The target is the lysozyme inhibitor LprI N-terminal domain-containing protein from Campylobacter.

Target sequence: MKKIILTLSMLLTSTFAVDCDNAFIKAVVSMIDEPAPTRVDENSVITGATCENETLKTTFVINDSEDIKFSKFTKEQVDEFKRMQTEMLKEDFCSSKNPLIDKASWIYNYENGKNFTVINLTKEDCK

Starting nanobody, numbered sequentially along the chain: QVQLQESGGGLVQPGGSLRLSCAASGFISGNTLMSWVRQAPGEGREWVSSIIGRNGKTYYDDSVKGRFTIARDNVKNTLYLLMDSLKSDDTAVYYCTTAEFKIRNGLLNLVWGQGTQVTVSS

The predicted pose of the binder on its target:
């Protein structure tokens, strides 16, 4: 960026300099999306990634296992998963020094495609 | 933990060529995006080019397409940036960086090198 006229806007626009048409963001999406489906553990598979509205989105399918029946989770259990997973993701997301990725979503769906939960983070959540 | 060290920068005339190297100490997985990023004096960091470890697919900023080539030597664990038809606007510190996708939690782990200076001056 060669225009440095608006210092406050420059700080705010540094978060807007990263958009989904940026080839770096496309490379990140391709790196995650191309090998999908990618098994994470007994209960989850990464099914893809996209970039929308300056947000890197990673999609998971959550499946039942012998130990955990996610399909039987109550609303309270889903909310607890979201709280615990958000804290874990936030720790790692906020320790990142990458100025090119400042908005992310993790989308968790049941095997039948219905949404289980969504976690959204921005760098403002790291303050 | 991977460490990155750039080399190969220097002073060149407009229209000249230069090859940057980035030596990695440590394992670089196939789930790693290796990139060059540059920063000119008084400006923000600008992404230049990337290559995906697993499949070798390459990506370039429009300002360098057709002039720069990113390449990797897996045996030497080294990333290259071949720069041709250099312009004064290419003057910057060039950084090597890796972004490894951690399958376990779906996050990117980033490592940065120290940078190497490229100066294009007539």
């Amino acid at each position: 960026m060669k225009k440095i006229i608006l210092t406050l806007s420059m700080l705010l626009t540094s978060t807007f300099a990263v958009d989904c048409d940026n080839a770096f963001i496309k490379a990140v999406v391709s790196m995650i999306d191309e090998p999908a489906p990618t098994r994470v553990d007994e209960n989850s598979v990464i099914t893809g990634a996209t970039c929308e509205n300056e947000t890197l989105k990673t999609t998971f399918v959550i499946n039942d296992s012998e130990d955990i029946k996610f399909s039987k989770f109550t609303k309270e259990q889903v909310d607890e998963f979201k709280r615990m997973q958000t804290e874990m993701l936030k720790e790692d997301f906020c320790s990142s020094k990458n100025p090119l990725i400042d908005k992310a979503s993790w989308i968790y769906n049941y095997e039948n495609g219905k949404n289980f939960t969504v976690i959204n983070l921005t760098k403002e959540d790291c303050k | 933990q991977v460490q990155l060290q750039e080399s190969g920068g220097g002073l060149v005339q407009p229209g000249g060529s230069l090859r940057l190297s980035c030596a990695a100490s440590g394992f670089i997985s196939g789930n790693t995006l290796m990139s060059w990023v540059r920063q000119a004096p008084g400006e923000g960091r600008e992404w230049v080019s990337s290559i995906i470890g697993r499949n070798g697919k390459t990506y370039y900023d429009d300002s360098v397409k057709g002039r720069f080539t990113i390449a990797r030597d897996n045996v030497k664990n080294t990333l290259y940036l071949l720069m041709d038809s250099l312009k004064s606007d290419d003057t910057a510190v060039y950084y090597c960086t890796t972004a490894e996708f951690k399958i376990r939690n779906g996050l990117l782990n980033l490592v940065w090198g120290q940078g190497t200076q490229v100066t294009v001056s007539s």

Every structure and binding verdict here came from prediction, not measurement.

## Step 1: positions 59 and 108

With p.Tyr59Arg and p.Leu108Trp, the binder's predicted association with the target deteriorated. In the binder, Tyr59 had rested on target Ala27 and hydrogen-bonded to Ser30, while Leu108 lay against target Val28. The variant could not be placed reliably, and neither swap could be blamed alone. The start remained the running best.

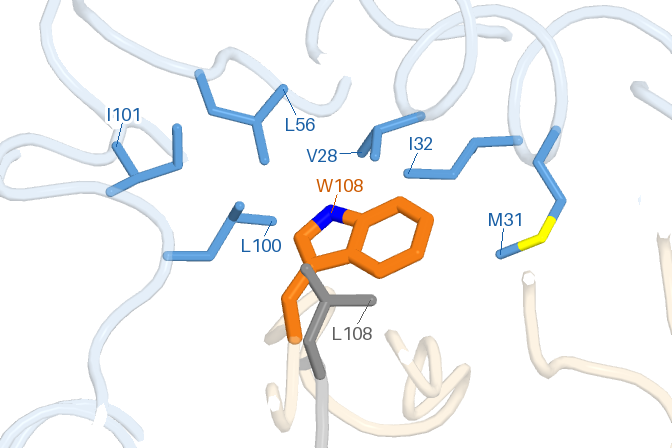
Here is p.Leu108Trp, old side chain gray and new orange, with target residues including Val28, Met31 and Leu100 in blue. In every panel, a dashed line is a polar contact in that particular model; the discussion ignores those that don't recur across predictions.

## Step 2: positions 33 and 59

Placed in the running best, p.Leu33His and p.Tyr59Trp shifted predicted binding unfavorably. Binder Leu33, in CDR1, had covered a hydrophobic patch of target Phe24, Ala27, Val28 and Met31. Histidine may have been too polar there, and tryptophan lacked the tyrosine hydroxyl, but no trustworthy model emerged to settle it.

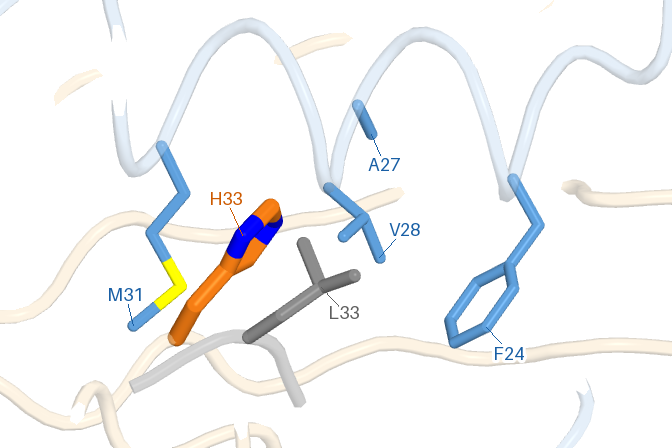
The p.Leu33His swap faces target Phe24, Ala27, Val28 and Met31.

## Step 3: position 33

Think of p.Leu33Asp as a predicted downgrade to binding. This time the binder's leucine changed alone. The new geometry was uncertain, but burying a charge against that greasy target helix would plausibly have been costly.

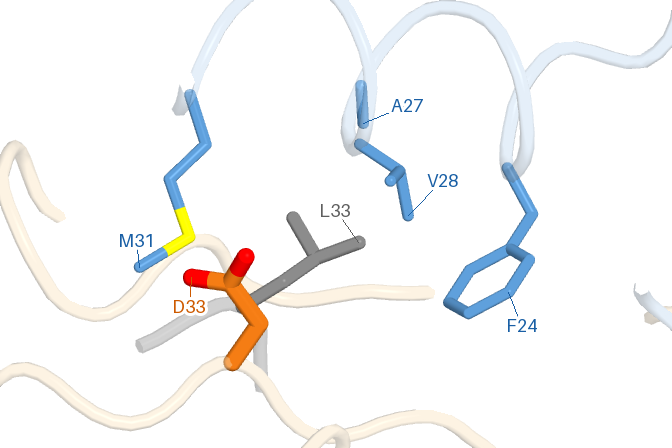
Target Phe24, Ala27, Val28 and Met31 surround p.Leu33Asp.

## Step 4: positions 52 and 54

Carrying p.Ile52His and p.Arg54Ile, the binder was predicted to bind less readily. In its CDR2, Ile52 had leaned on target Ser30 and Met31, while Arg54 hydrogen-bonded to the target's Met31 backbone and touched Pro35. An isoleucine side chain cannot donate that bond, though without a dependable structure the cause stayed open.

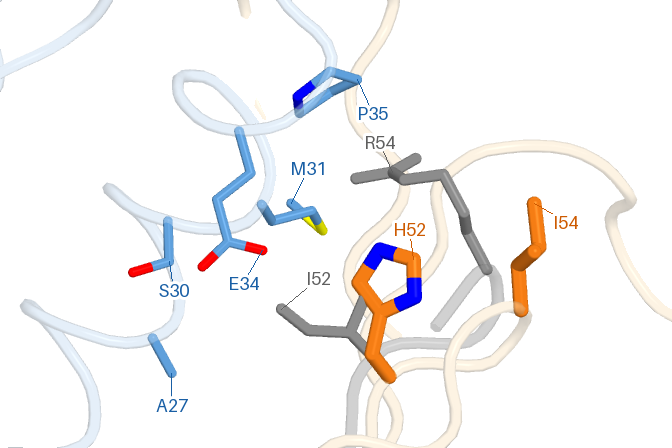
Both p.Ile52His and p.Arg54Ile appear near target Ser30, Met31 and Pro35.

## Step 5: position 107

In terms of predicted binding, p.Leu107Arg was neither a gain nor a loss. The binder's CDR3 leucine had nestled against target Leu89, Asp92, Phe93 and Trp106. Arginine lay along target Met88, Leu89 and Asp92, hydrogen-bonding to the Met88 backbone and forming a salt bridge with Asp92. Binder Asn105 lost its own bond to that aspartate, so gains and losses may have cancelled. The swap was set aside.

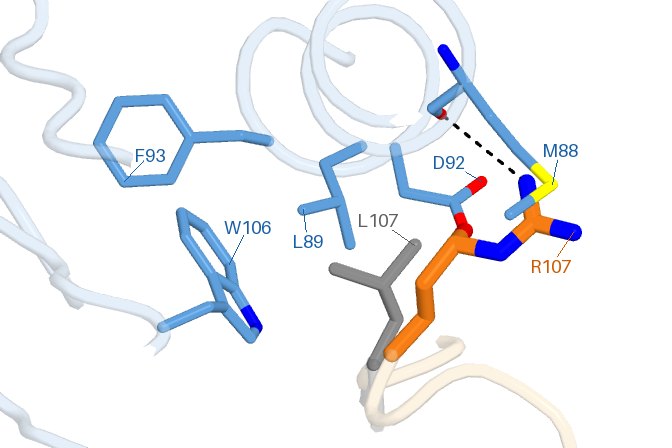
This view shows p.Leu107Arg with target Met88, Leu89 and Asp92.

## Step 6: positions 54 and 108

Computed binding after p.Arg54Lys and p.Leu108Ile was about the same. Lysine gave up the bond to target Met31 and only grazed Pro35, isoleucine kept the contact with target Val28, and binder Leu107 slipped off target Leu89. The arginine's backbone contact thus looked dispensable. Neither swap was kept.

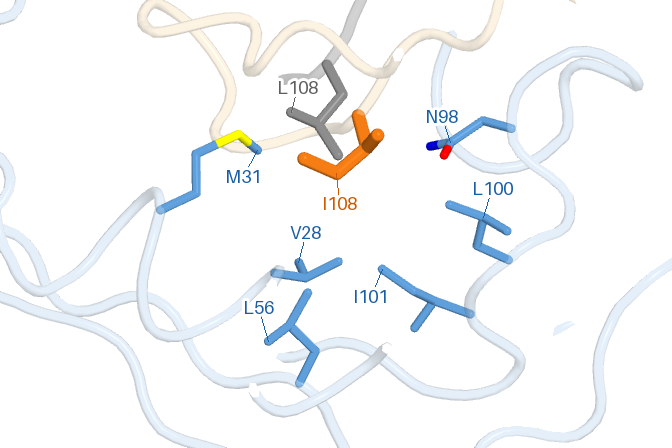
The p.Leu108Ile swap sits near target Val28, Met31 and Leu56.

## Step 7: position 55

With p.Asn55His, the modelled association seemed to hold. The binder's asparagine had only brushed target Glu34, whereas histidine hydrogen-bonded to it. Competition from water may have left that bond worth little, and the running best stood.

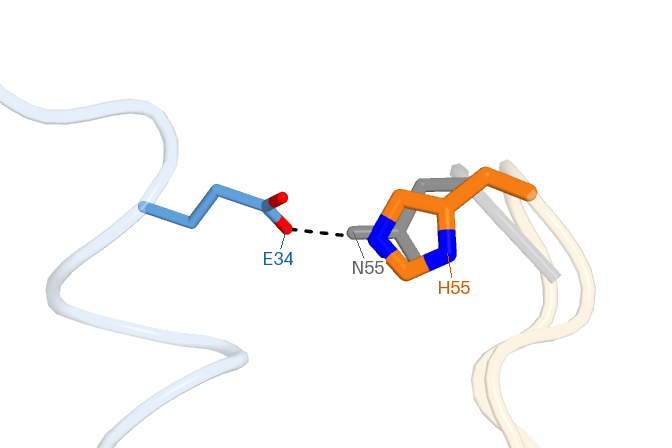
Here p.Asn55His appears beside target Glu34.

## Step 8: position 103

Placed in the running best, p.Ile103Phe left predicted binding about where it was. Isoleucine had contacted target Thr38 and Val40; the ring reached Thr38 and Ile46 instead, and binder Asn105 gained a backbone hydrogen bond to target Trp106. These target strands apparently accepted either hydrophobic shape. Isoleucine stayed.

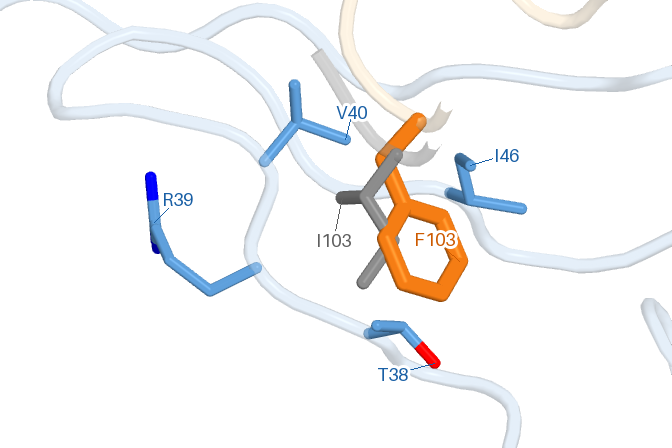
Target Thr38, Val40 and Ile46 are drawn around p.Ile103Phe.

## Step 9: position 35

The p.Ser35Tyr swap amounted to a downgrade in predicted binding. The binder's small serine had scarcely reached target Phe24. There may have been no room for a ring, although the tyrosine variant gave no reliable arrangement to inspect.

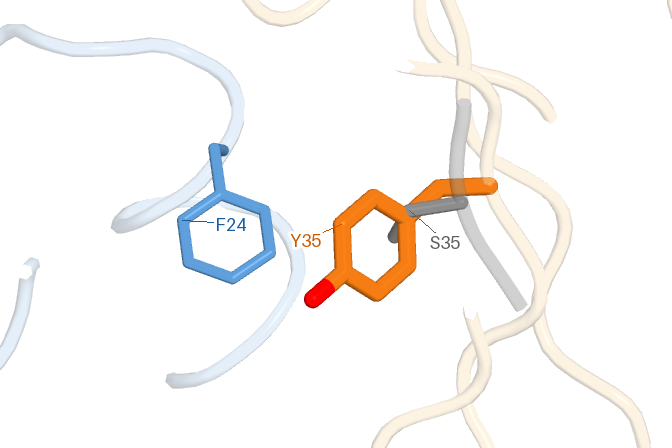
The p.Ser35Tyr swap is shown with target Phe24.

## Step 10: position 33

Given p.Leu33Trp, the binder was expected to bind less readily. No convincing placement replaced leucine's fit on target Phe24, Ala27, Val28 and Met31. With histidine, aspartate and tryptophan all faring worse, the patch seemed to prefer a medium-sized aliphatic side chain. The start was still the running best.

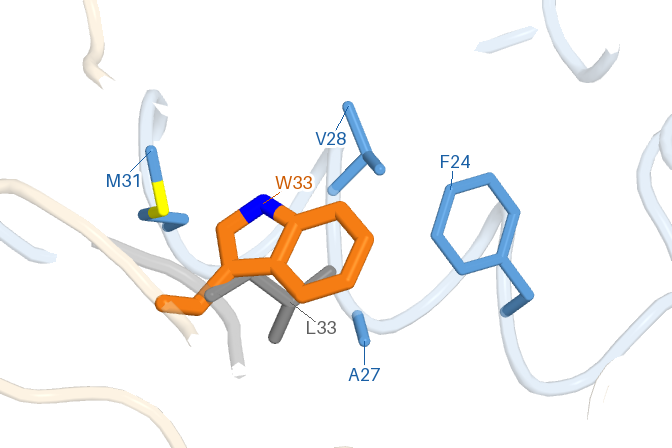
Here p.Leu33Trp faces target Phe24, Ala27, Val28 and Met31.

## Step 11: positions 107 and 110

In terms of predicted binding, p.Leu107Arg with p.Leu110Trp was a large improvement, and became the running best. Binder Leu110 had rested only on target Asn98; tryptophan spread across target Phe24 and loop residues Lys97, Asn98 and Leu100. The arginine formed salt bridges with target Glu91 and Asp92.

Nearby, binder Asn109 took over the bond to target Asp92 from binder Asn105, and binder Leu108 left target Val28. Since the arginine alone had been neutral, the tryptophan's broad surface probably made the difference, perhaps in cooperation with it.

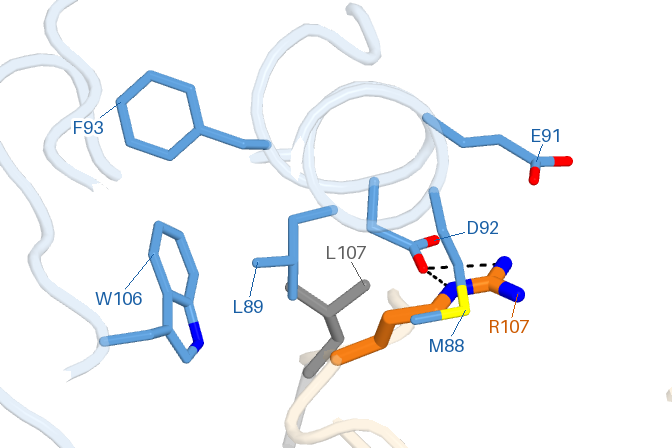
This view shows p.Leu107Arg with target Met88, Glu91 and Asp92.

## Step 12: positions 105 and 109

Predicted binding after p.Asn105Gly and p.Asn109Lys was stronger, and both were carried forward. Binder Asn105 had pressed against target Met88; glycine only skimmed that residue and its neighbors, including Phe60, Trp106 and Tyr108. Lysine gave up the hydrogen bond to target Asp92, and binder Arg107 lost its hold on target Leu89 and Glu91. These contacts did not explain the gain, though glycine may have let the loop settle more comfortably.

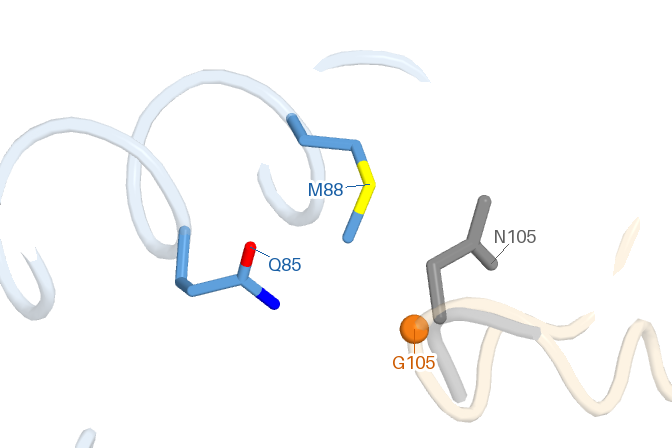
The p.Asn105Gly swap lies near target Gln85 and Met88.

## Step 13: positions 32 and 55

With p.Thr32Ile and p.Asn55His, the computed association deteriorated. Either side chain at binder position 32 merely grazed target Met31. Binder Asn55 by now hydrogen-bonded to target Glu34, as did histidine, so the contacts offered no explanation. Histidine's earlier neutrality cast suspicion on isoleucine, but the background had changed.

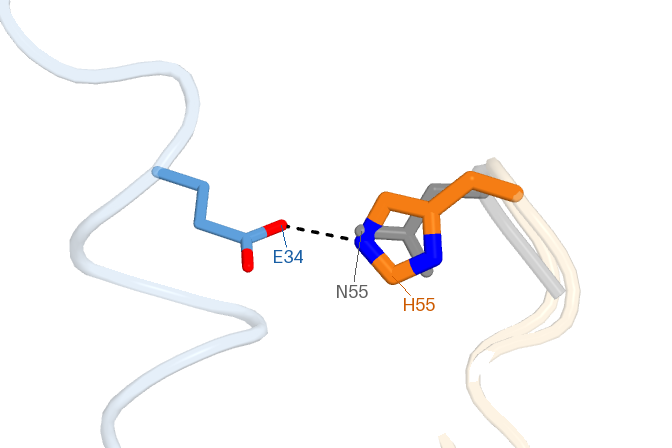
Target Glu34 is drawn beside p.Asn55His.

## Step 14: positions 105 and 106

Placed in the running best, p.Gly105Phe and p.Gly106Gln shifted predicted binding sharply for the worse. Phenylalanine hardly engaged target Met88 and Leu89. Glutamine kept glycine's backbone bond to target Trp106, lay against target Phe60 and hydrogen-bonded to target Gln85 and Tyr108, while binder Ile103 lost target Ile46. The added bonds gave no warning of such a fall; perhaps replacing both glycines strained the loop.

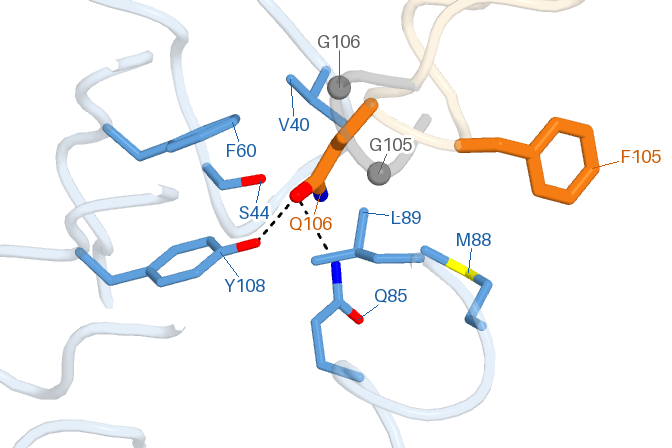
Both p.Gly105Phe and p.Gly106Gln appear among target Phe60, Gln85, Met88 and Tyr108.

## Step 15: positions 59 and 110

Think of p.Tyr59Ala with p.Trp110Gln as a large predicted downgrade. Alanine abandoned tyrosine's contacts with target Ala27 and Ser30. Glutamine hydrogen-bonded to the backbone of target Leu100 and Ile101, but surrendered tryptophan's spread over target Phe24, Lys97 and Asn98. Polar bonds seemingly could not replace aromatic packing, though the loss could not be divided between the swaps.

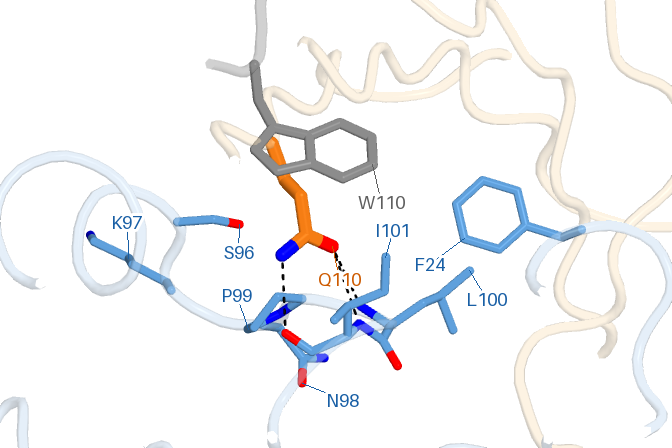
Here p.Trp110Gln is shown with target Phe24, Pro99, Leu100 and Ile101.

## Step 16: position 104

Bearing p.Arg104Tyr, the binder was predicted to bind much as before. It exchanged a salt bridge with target Asp41 for packing against target Val40, apparently an even trade. The running best kept its arginine.

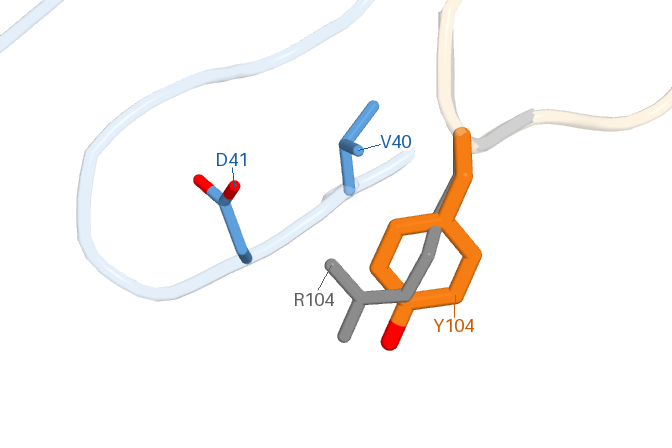
The p.Arg104Tyr swap sits beside target Val40 and Asp41.

## Step 17: positions 101 and 110

For predicted binding, p.Phe101Leu with p.Trp110Phe was neither a gain nor a loss, and was not retained. Leucine held target Ile32 but lost Ile46. Binder Phe110 covered the same target residues as tryptophan and added Ile101, suggesting that a smaller aromatic ring could serve there too.

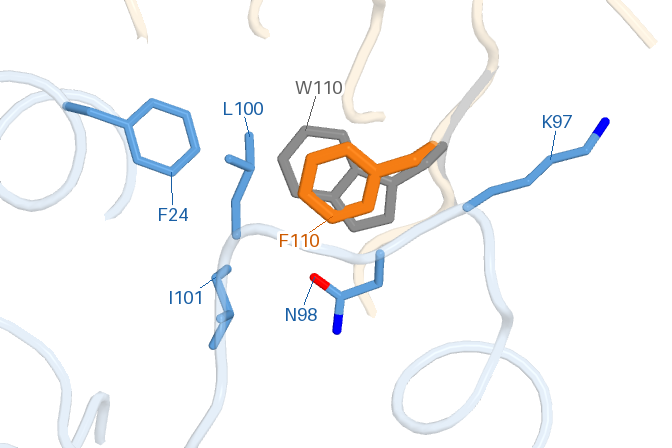
Target Phe24, Lys97, Asn98, Leu100 and Ile101 surround p.Trp110Phe.

## Step 18: position 99

Modelled binding after p.Ala99Leu was stronger, and the swap was kept. Alanine had just brushed target Met31; leucine also reached lightly toward target Phe24, Val28 and Ile101. Binder Phe101 gained target Thr58, and binder Leu108 regained target Val28. The larger side chain may have filled a gap and steadied its neighbors.

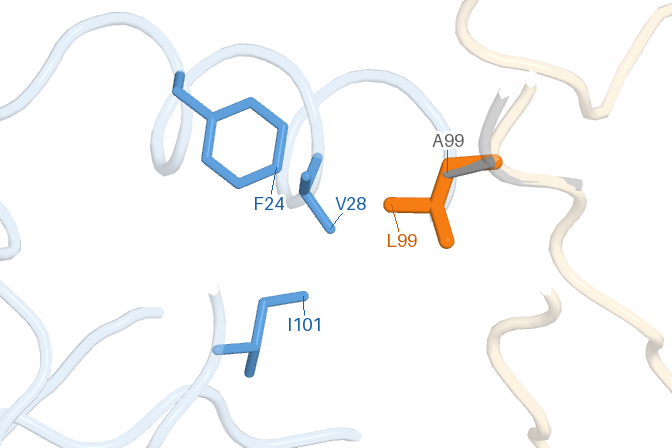
Here p.Ala99Leu appears near target Phe24, Val28 and Ile101.

## What the predictions favored

The best design overall carried p.Ala99Leu, p.Asn105Gly, p.Leu107Arg, p.Asn109Lys and p.Leu110Trp, all in CDR3. Its predicted binding was far better than the start's, with a confidently modelled interface.

Final sequence: QVQLQESGGGLVQPGGSLRLSCAASGFISGNTLMSWVRQAPGEGREWVSSIIGRNGKTYYDDSVKGRFTIARDNVKNTLYLLMDSLKSDDTAVYYCTTLEFKIRGGRLKWVWGQGTQVTVSS

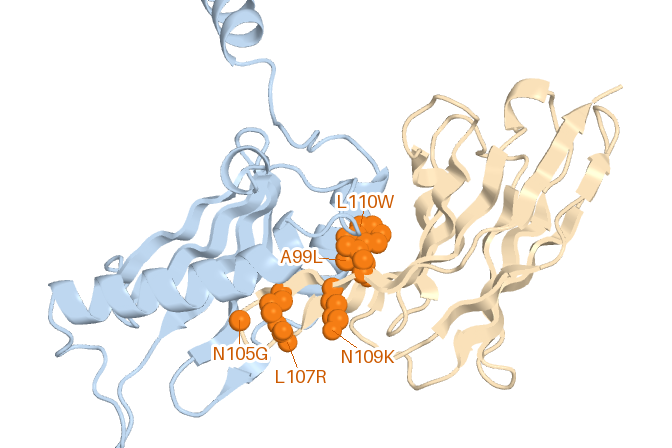
The whole final complex shows the target in pale blue, the binder in pale orange and the changed side chains as orange spheres.

So what did this target want? The predictions favored hydrophobic cover for its helix around Phe24 and Met31, supplied by binder Leu33, Trp47, Ile52, Tyr59 and Leu108, with Leu99 in support. Against the target's Ile32 and neighboring strands, binder positions 101 and 103 accepted aliphatic or aromatic side chains. At the target loop from Lys97 to Leu100, the models favored an aromatic ring at binder position 110, alongside Trp112.

The better-predicted designs also had glycines at binder positions 105 and 106, with a backbone bond to target Trp106, while position 107 tolerated leucine or arginine facing target Asp92. Polar changes at binder positions 54, 55 and 104 brought no predicted gain.

The predictions argued against charge or great bulk at binder position 33 and tyrosine at 35. Less certainly, because those swaps came in pairs, they argued against replacing binder Tyr59, changing Ile52 and Arg54 together, or giving large side chains to both CDR3 glycines.